# Fitting a nanobody to a Thiobacillus adhesin-like protein

The site on this surface-adhesin protein E-like domain-containing protein, from an unclassified Thiobacillus, posed a problem of mixed chemistry. Its strands and loops set hydrophobic side chains among charged and polar groups, and a binder had to cover the former without depriving the latter of hydrogen bonds.

Target: MVNRLGFASLIAMSLYAITSQASEWKSIGTDDKGNIWAVDRASIVAEGNIVRSWTRIDFKEQQPYPPNGELIKHVLSVNVVNCDKHQIGVKASRLLRVDGSVITAHEDTDSNIQWQTVAPDTVVEKTMSYVCANAKKQK

Starting nanobody: QVQLVESGGGLVQAGGSLRLSCAASGFTLFMGFIYWYRQAPGKEREWVAAIISLAGSKEYADSVKGRFTISRDNAKNTVYLQMNSLKPEDTAVYYCYVSLYADYWGQGTQVTVSA

In silico complex, binder last:
């Protein structure tokens, strides 16, 4: 499977070998629908109480994208976590087809991020706990 | 345990506005793919709008772009559909639908737009 974080293709014709240093995907768990949630450990960066990380959801069953019916296999997102307040938000996201190509992408400004308190005993809580515990080290 | 309850429908004159609500219990809407669908008499159910929370995107059917706005209030665990500049062809039962964790449909709320 090709690397979904690869801007290496940009520069590019000859630099595909640089692409994979951005990913150290750690599976966090599976939600009740069988979707797999993962965090890129190499991406975890702390700025004060806010931790940013790349997160991926791999759908067990592809989800239709309503505007045109294209099938979503993966969500790739930049999550932001306020570890003191136990809140999470999404800074940026991409919906990906099974072949890794992008259906759509979105990014919010920091002031527009919709923060939400995370419910206990969910895969989202496990994701938050993991990034908060690992924010001090990138490697 | 997941329950979706729509409200805010009613009778309104063409050109008017209504705000529909979809209140969720039993899960947190932030992590779901939340959709509004509608079904007019004698027609197939059609998609209207979506909020794909993890993707951070809001999407609209071409027929409602510029007139309808989907939004959410995380504190109330509720999604809204603000419908402006309503037309008679917007008359339908409007349904809230959530996927990702499960496939749940609300029971619907009637919107009737008189000429």
């Amino acid at each position: 499977m090709v690397n979904r974080l690869g801007f290496a293709s940009l520069i590019a014709m000859s630099l595909y070998a640089i692409t994979s240093q951005a990913s150290e995907w750690k599976s966090i768990g599976t939600d009740d629908k069988g979707n797999i949630w993962a965090v890129d450990r190499a991406s975890i960066v702390a700025e004060g109480n806010i931790v940013r990380s790349w997160t991926r959801i791999d759908f067990k069953e592809q989800q239709p994208y309503p505007p045109n019916g294209e099938l979503i296999k993966h969500v790739l997102s930049v999550n932001v976590v306020n570890c003191d307040k136990h809140q999470i938000g999404v800074k940026a996201s991409r919906l990906l087809r099974v072949d890794g190509s992008v259906i759509t992408a979105h990014e919010d400004t920091d002031s527009n991020i919709q923060w939400q308190t995370v419910a206990p005993d969910t895969v989202v809580e496990k994701t938050m706990s993991y990034v908060c515990a690992n924010a001090k080290k990138q490697k | 345990q997941v329950q979706l309850v729509e409200s805010g429908g009613g009778l309104v004159q063409a050109g008017g506005s209504l705000r529909l609500s979809c209140a969720a219990s039993g899960f947190t809407l932030f992590m779901g793919f939340i959709y509004w669908y509608r079904q007019a008499p004698g027609k197939e159910r059609e998609w209207v709008a979506a909020i794909i929370s993890l993707a951070g995107s809001k999407e609209y059917a071409d027929s409602v772009k510029g007139r309808f706005t989907i939004s959410r209030d995380n504190a109330k665990n509720t999604v809204y559909l603000q419908m402006n500049s309503l037309k008679p062809e917007d008359t339908a039962v409007y349904y809230c639908y959530v996927s990702l964790y499960a496939d749940y449909w609300g029971q619907g709320t009637q919107v009737t737009v008189s000429a």

All structures and binding effects here were computed, and none is an experimental observation. Numbering runs sequentially along each chain rather than by an antibody scheme. Each mutant was made from, and compared with, the best design so far, called the working design.

## The CDR1 and CDR3 loops

The first mutant swapped T to Q at position 28 in CDR1, where threonine had rested against target Q116. The swap was predicted to improve binding greatly and was kept. Glutamine hydrogen-bonded to the backbone of target T117 and A119, probably because its longer side chain could reach them.

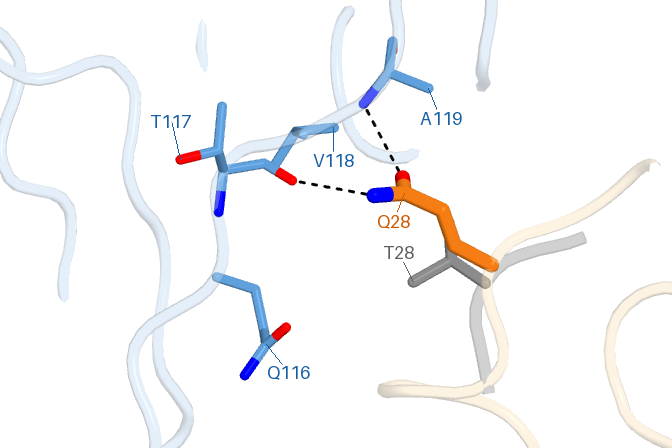
T to Q at position 28, with the old side chain gray, the new one orange and target Q116 through A119 blue. Throughout, dashed lines are the polar contacts of just the one model drawn; the text counts only contacts that most of the models share.

In CDR3, S to W at position 99 replaced a serine that only grazed target K33 and Q63. The calculation strongly disfavored it. Tryptophan met target F59 and Q63 and hydrogen-bonded to the latter, gains that did not explain the result.

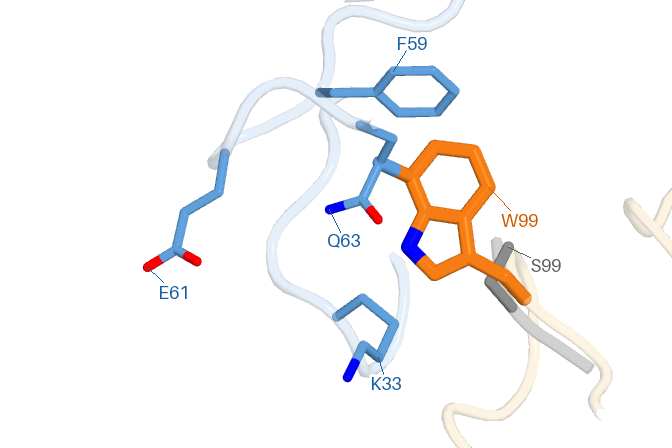
S to W at position 99, with target K33, F59 and Q63.

The next mutant combined S to G at position 53 and G to N at 56, in CDR2, with S to W at 99 and Y to F at 101, in CDR3. Binder S53 had hydrogen-bonded to target S93, G56 had lacked a steady partner, and Y101 had touched target W37 and V124. The set was computed to be favorable, and all four swaps entered the working design.

Binder N56 hydrogen-bonded to target H106, D108 and N112, G53 held target S93 through its backbone, and F101 kept tyrosine's partners. W99 lay against target K33, F59 and Q63. Its value apparently depended on its neighbors, and no single swap could be credited.

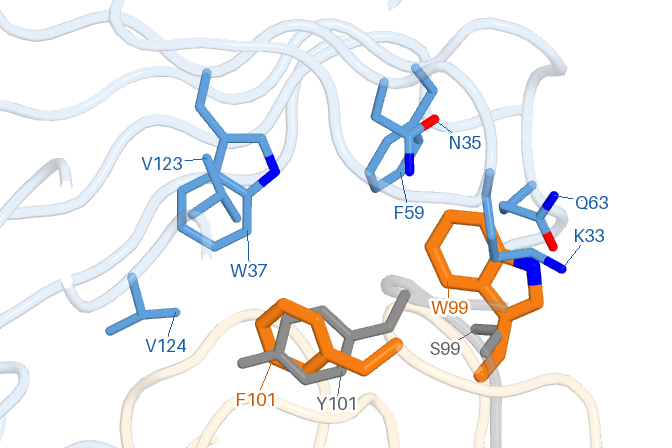
Y to F at position 101 and S to W at 99, with target W37, F59, Q63 and V124.

Another mutant carried G to H at position 53, the contact with target S93, and L to V at 100, where CDR3 brushed the surface around target W37. It was predicted to impair binding severely. Histidine merely skimmed target V75, and valine found no lasting partner. Position 53 may have had little room for a ring.

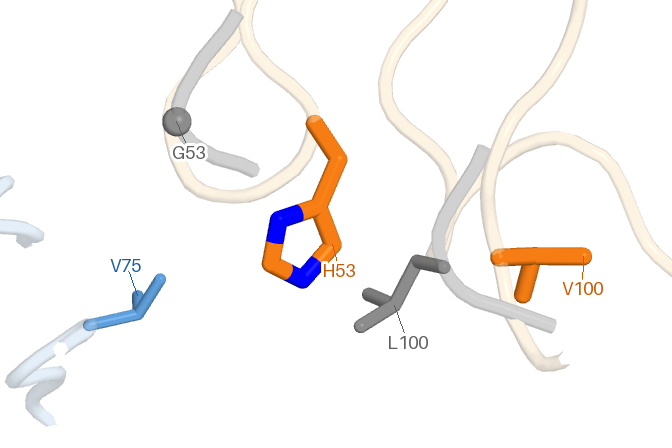
G to H at position 53 and L to V at 100, with target V75 and the old binder laid onto the new pose.

A to G at position 102 removed a CDR3 methyl group from a residue lightly touching target K33. Predicted binding was essentially unchanged, and alanine stayed. Glycine made the same faint contact, suggesting that the methyl contributed little.

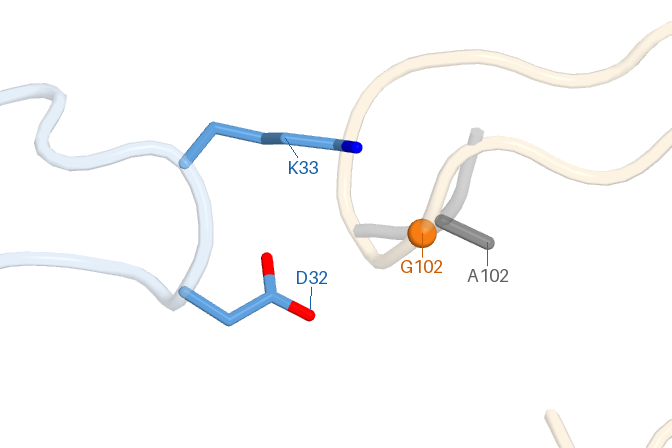
A to G at position 102, with target D32 and K33.

## CDR2 and the neighboring aromatic residues

F to N at position 33, in CDR1, came with N to Q at 56. The phenylalanine had leaned on target F59, while the asparagine had bonded around target D108. The pair was computed to be highly unfavorable. Binder N33 scarcely reached target I72, and Q56 touched target H106 without the former hydrogen bonds. Either loss could have been responsible.

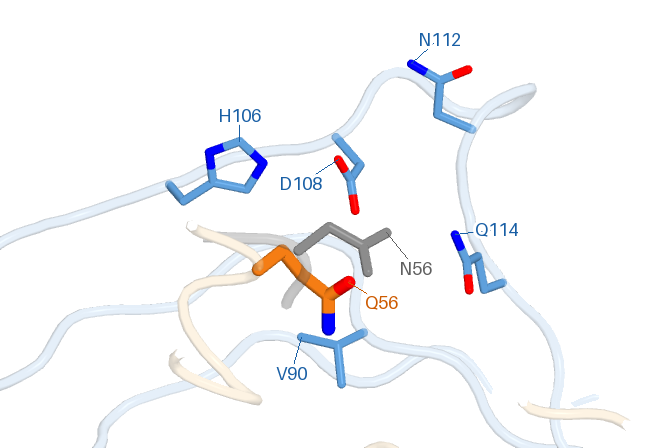
N to Q at position 56, with target H106, D108 and N112.

The following mutant joined I to D at position 52, N to D at 56, L to I at 100 and D to Q at 103. In CDR2, I52 had nestled among target Y65, P66 and L95; in CDR3, D103 had formed a salt bridge with target K33. The calculation heavily disfavored the set and could not place the binder reliably. Putting a carboxylate into a hydrophobic patch was one plausible cost.

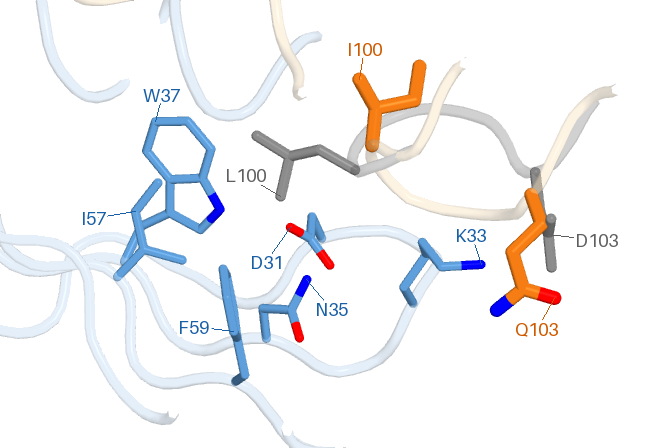
L to I at position 100 and D to Q at 103, laid onto the earlier design's pose beside target K33, W37 and F59.

F to W at position 30 and S to F at 57 enlarged a CDR1 residue touching target I88 and Q116 and a CDR2 residue touching target H106. Together they were predicted to impair binding. Both kept their partners, and F57 added target T104, but binder M31 lost target V90 and N56 lost a hydrogen bond to target D108. The added bulk may have displaced neighboring contacts.

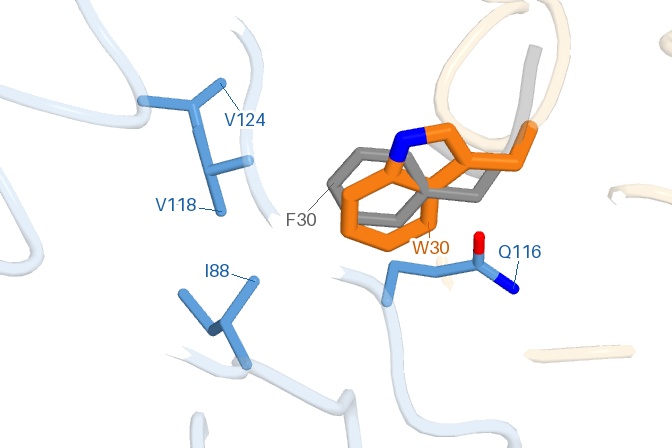
F to W at position 30, with target I88, Q116 and V118.

Next came F to W at position 33, N to A at 56, S to K at 57 and D to E at 103. The old residues had engaged target F59, D108, H106 and K33, respectively. This combination was computed to be very unfavorable. No dependable binding geometry emerged, so the cause remained unresolved.

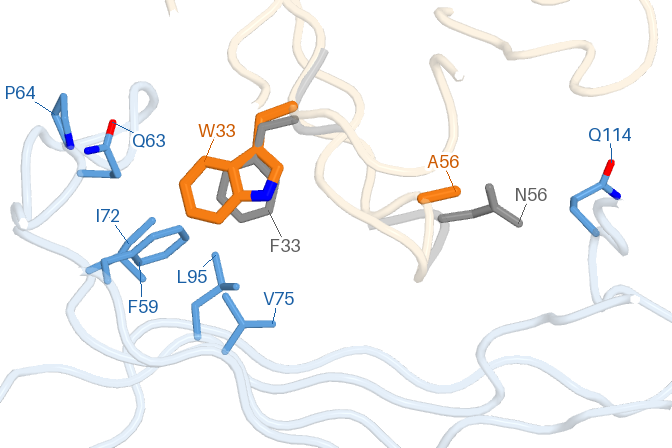
F to W at position 33 and N to A at 56, with target F59, L95 and Q114.

A mutant spanning all three loops carried L to I at positions 29 and 54, W to S at 99 and F to R at 101. Binder L29 had no steady partner, L54 had covered target V75 and V90, and the two rings had met target F59 and W37, among others. A large impairment of binding was predicted. I54 retained only target V75, while S99 and R101 hydrogen-bonded to target K33. New polar contacts seemingly did not repay the lost hydrophobic burial.

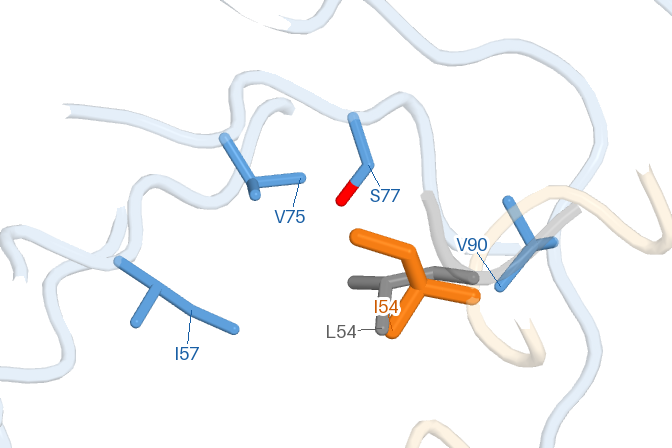
L to I at position 54, with target I57, V75, S77 and V90.

G to Y at position 53, N to Y at 56 and S to V at 57 altered the stretch facing target S93, D108 and H106, alongside L to F at the loosely engaged position 100. The mutant was strongly disfavored by the calculation. Every new side chain found partners, but binder M31, I52 and L54 lost target V90, P66 and V75, respectively. The rings may have pried established contacts apart.

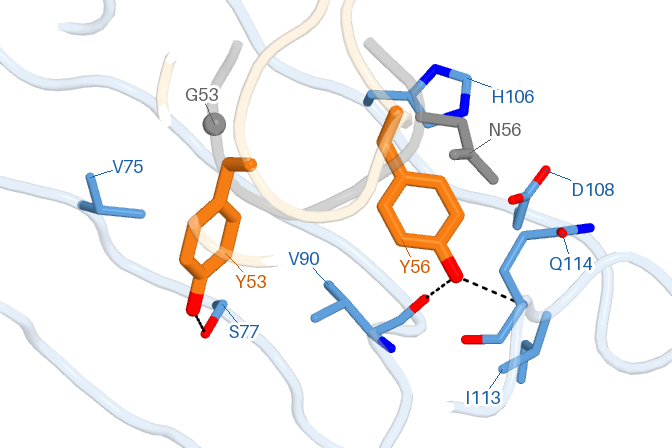
N to Y at position 56 and G to Y at 53, with target V75, V90, H106 and D108.

N to T at position 56 changed only the residue bonded to target H106, D108 and N112. The swap was computed to be about neutral, and asparagine remained. Threonine instead touched target V90 and A92 and hydrogen-bonded to target S93, so one small polar residue could apparently stand in for another by using different partners.

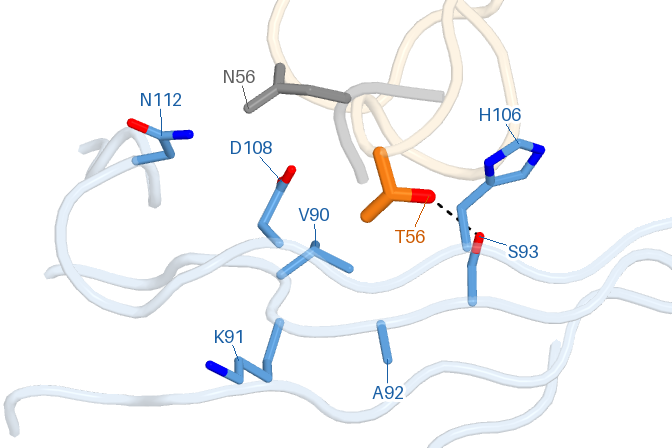
N to T at position 56, with target V90, A92, S93 and D108.

Another set comprised I to D at position 52, L to F at 54, A to K at 55 and L to M at 100. The three CDR2 residues had made nonpolar contacts, including target Y65, V75 and A92, while L100 had sat loosely. Binding was predicted to be greatly impaired, and no trustworthy pose resulted. Charges on this hydrophobic face were a likely liability, though neither was tested alone.

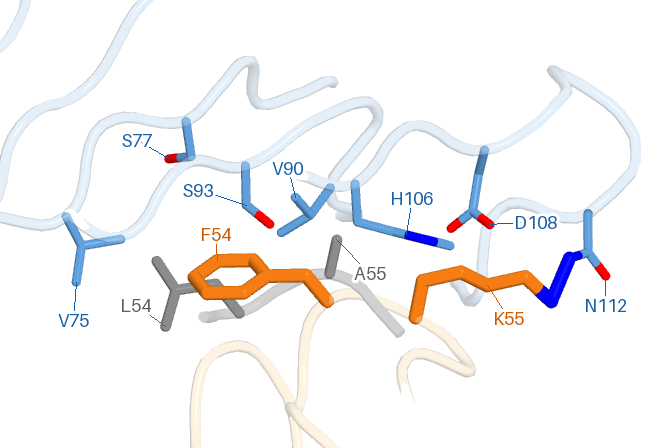
L to F at position 54 and A to K at 55, with target V75, V90 and H106.

## CDR1 and the surface around target W37 and F59

M to I at position 31 replaced a CDR1 side chain spanning target W37, V90 and V124. The calculation disfavored it sharply. Isoleucine retained only target V124, suggesting that methionine's length and flexibility mattered beyond its hydrophobicity.

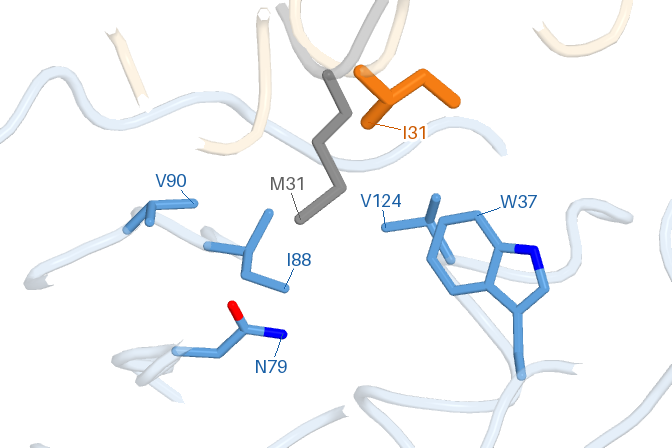
M to I at position 31, with target W37, V90 and V124.

F to L at position 33 and N to F at 56 changed the partners of target F59 and D108. The pair was computed to be markedly unfavorable. Leucine made no persistent contact, and binder F56 lay against target Q114 without asparagine's hydrogen bonds. Binder I52 also lost target Y65 and P66, hinting at a wider shift.

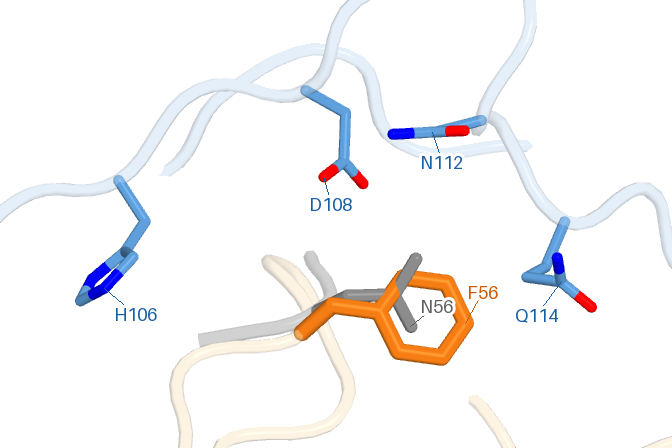
N to F at position 56, with target H106, D108 and Q114.

F to Y at position 33 added only a hydroxyl to the ring beside target F59. This was predicted to impair binding severely. Tyrosine contacted target L95 instead, while binder I52 lost that partner and L54 lost target V75. Accommodating the hydroxyl probably moved the ring and disturbed CDR2.

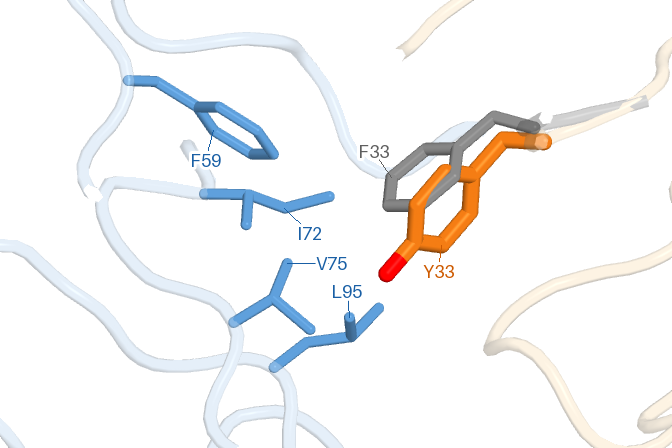
F to Y at position 33, with target F59, V75 and L95.

G to N at position 32, a CDR1 site without steady target contact, was paired with A to G at 102, which had grazed target K33. The calculation favored the pair, and both were kept. The backbones of binder L100 and G102 now hydrogen-bonded to target K33, F30 gained target V118, and L54 gained target S77. The salt bridge from binder D103 disappeared, as did bonds to target S93 and A119. Because the swap at 102 had been neutral alone, N32 probably contributed, perhaps through loop shape, since it still had no steady target partner.

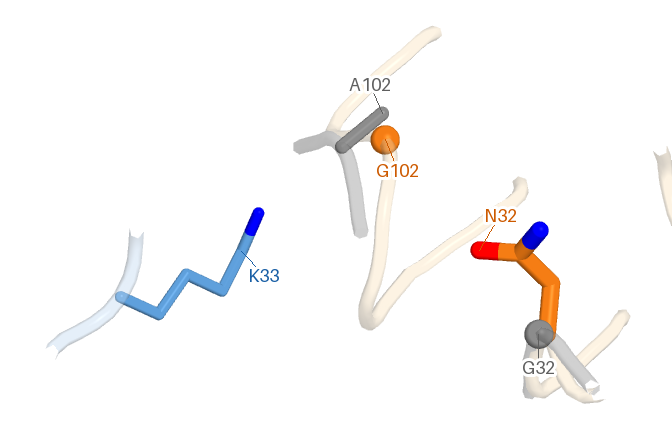
A to G at position 102 and G to N at 32, with target K33.

## The interface as a whole

That mutant was the best overall, with a confidently modelled interface and predicted binding far better than at the start. It carried Q28, N32, G53, N56, W99, F101 and G102.

Final nanobody: QVQLVESGGGLVQAGGSLRLSCAASGFQLFMNFIYWYRQAPGKEREWVAAIIGLANSKEYADSVKGRFTISRDNAKNTVYLQMNSLKPEDTAVYYCYVWLFGDYWGQGTQVTVSA

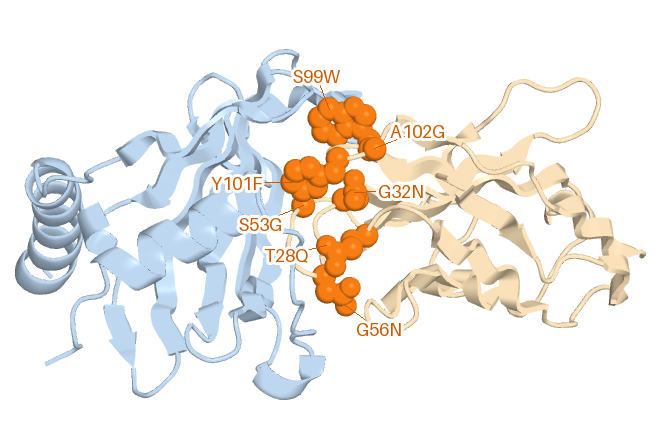
The final complex, with the target pale blue, the binder pale orange and side chains differing from the start as orange spheres.

The predictions favored a closely fitted hydrophobic center. Single swaps gave the clearest support to flexible methionine at binder position 31, against target W37, V90 and V124, and phenylalanine at 33, against target F59. Combined swaps suggested keeping aliphatic residues at 52, 54 and 55 and aromatic rings at 30, 99 and 101, although tryptophan at 99 was disfavored when introduced alone.

Around this center, the predictions favored neutral hydrogen-bonding groups: glutamine at 28 reaching the target backbone, asparagine or threonine at 56, and CDR3 backbone engaging target K33. They disfavored isoleucine at 31, tyrosine at 33, and combinations that put charge at 52 or 55 or large rings at 53, 56 or 57. Added bulk was generally disfavored when its new contacts came at the expense of the existing hydrophobic fit.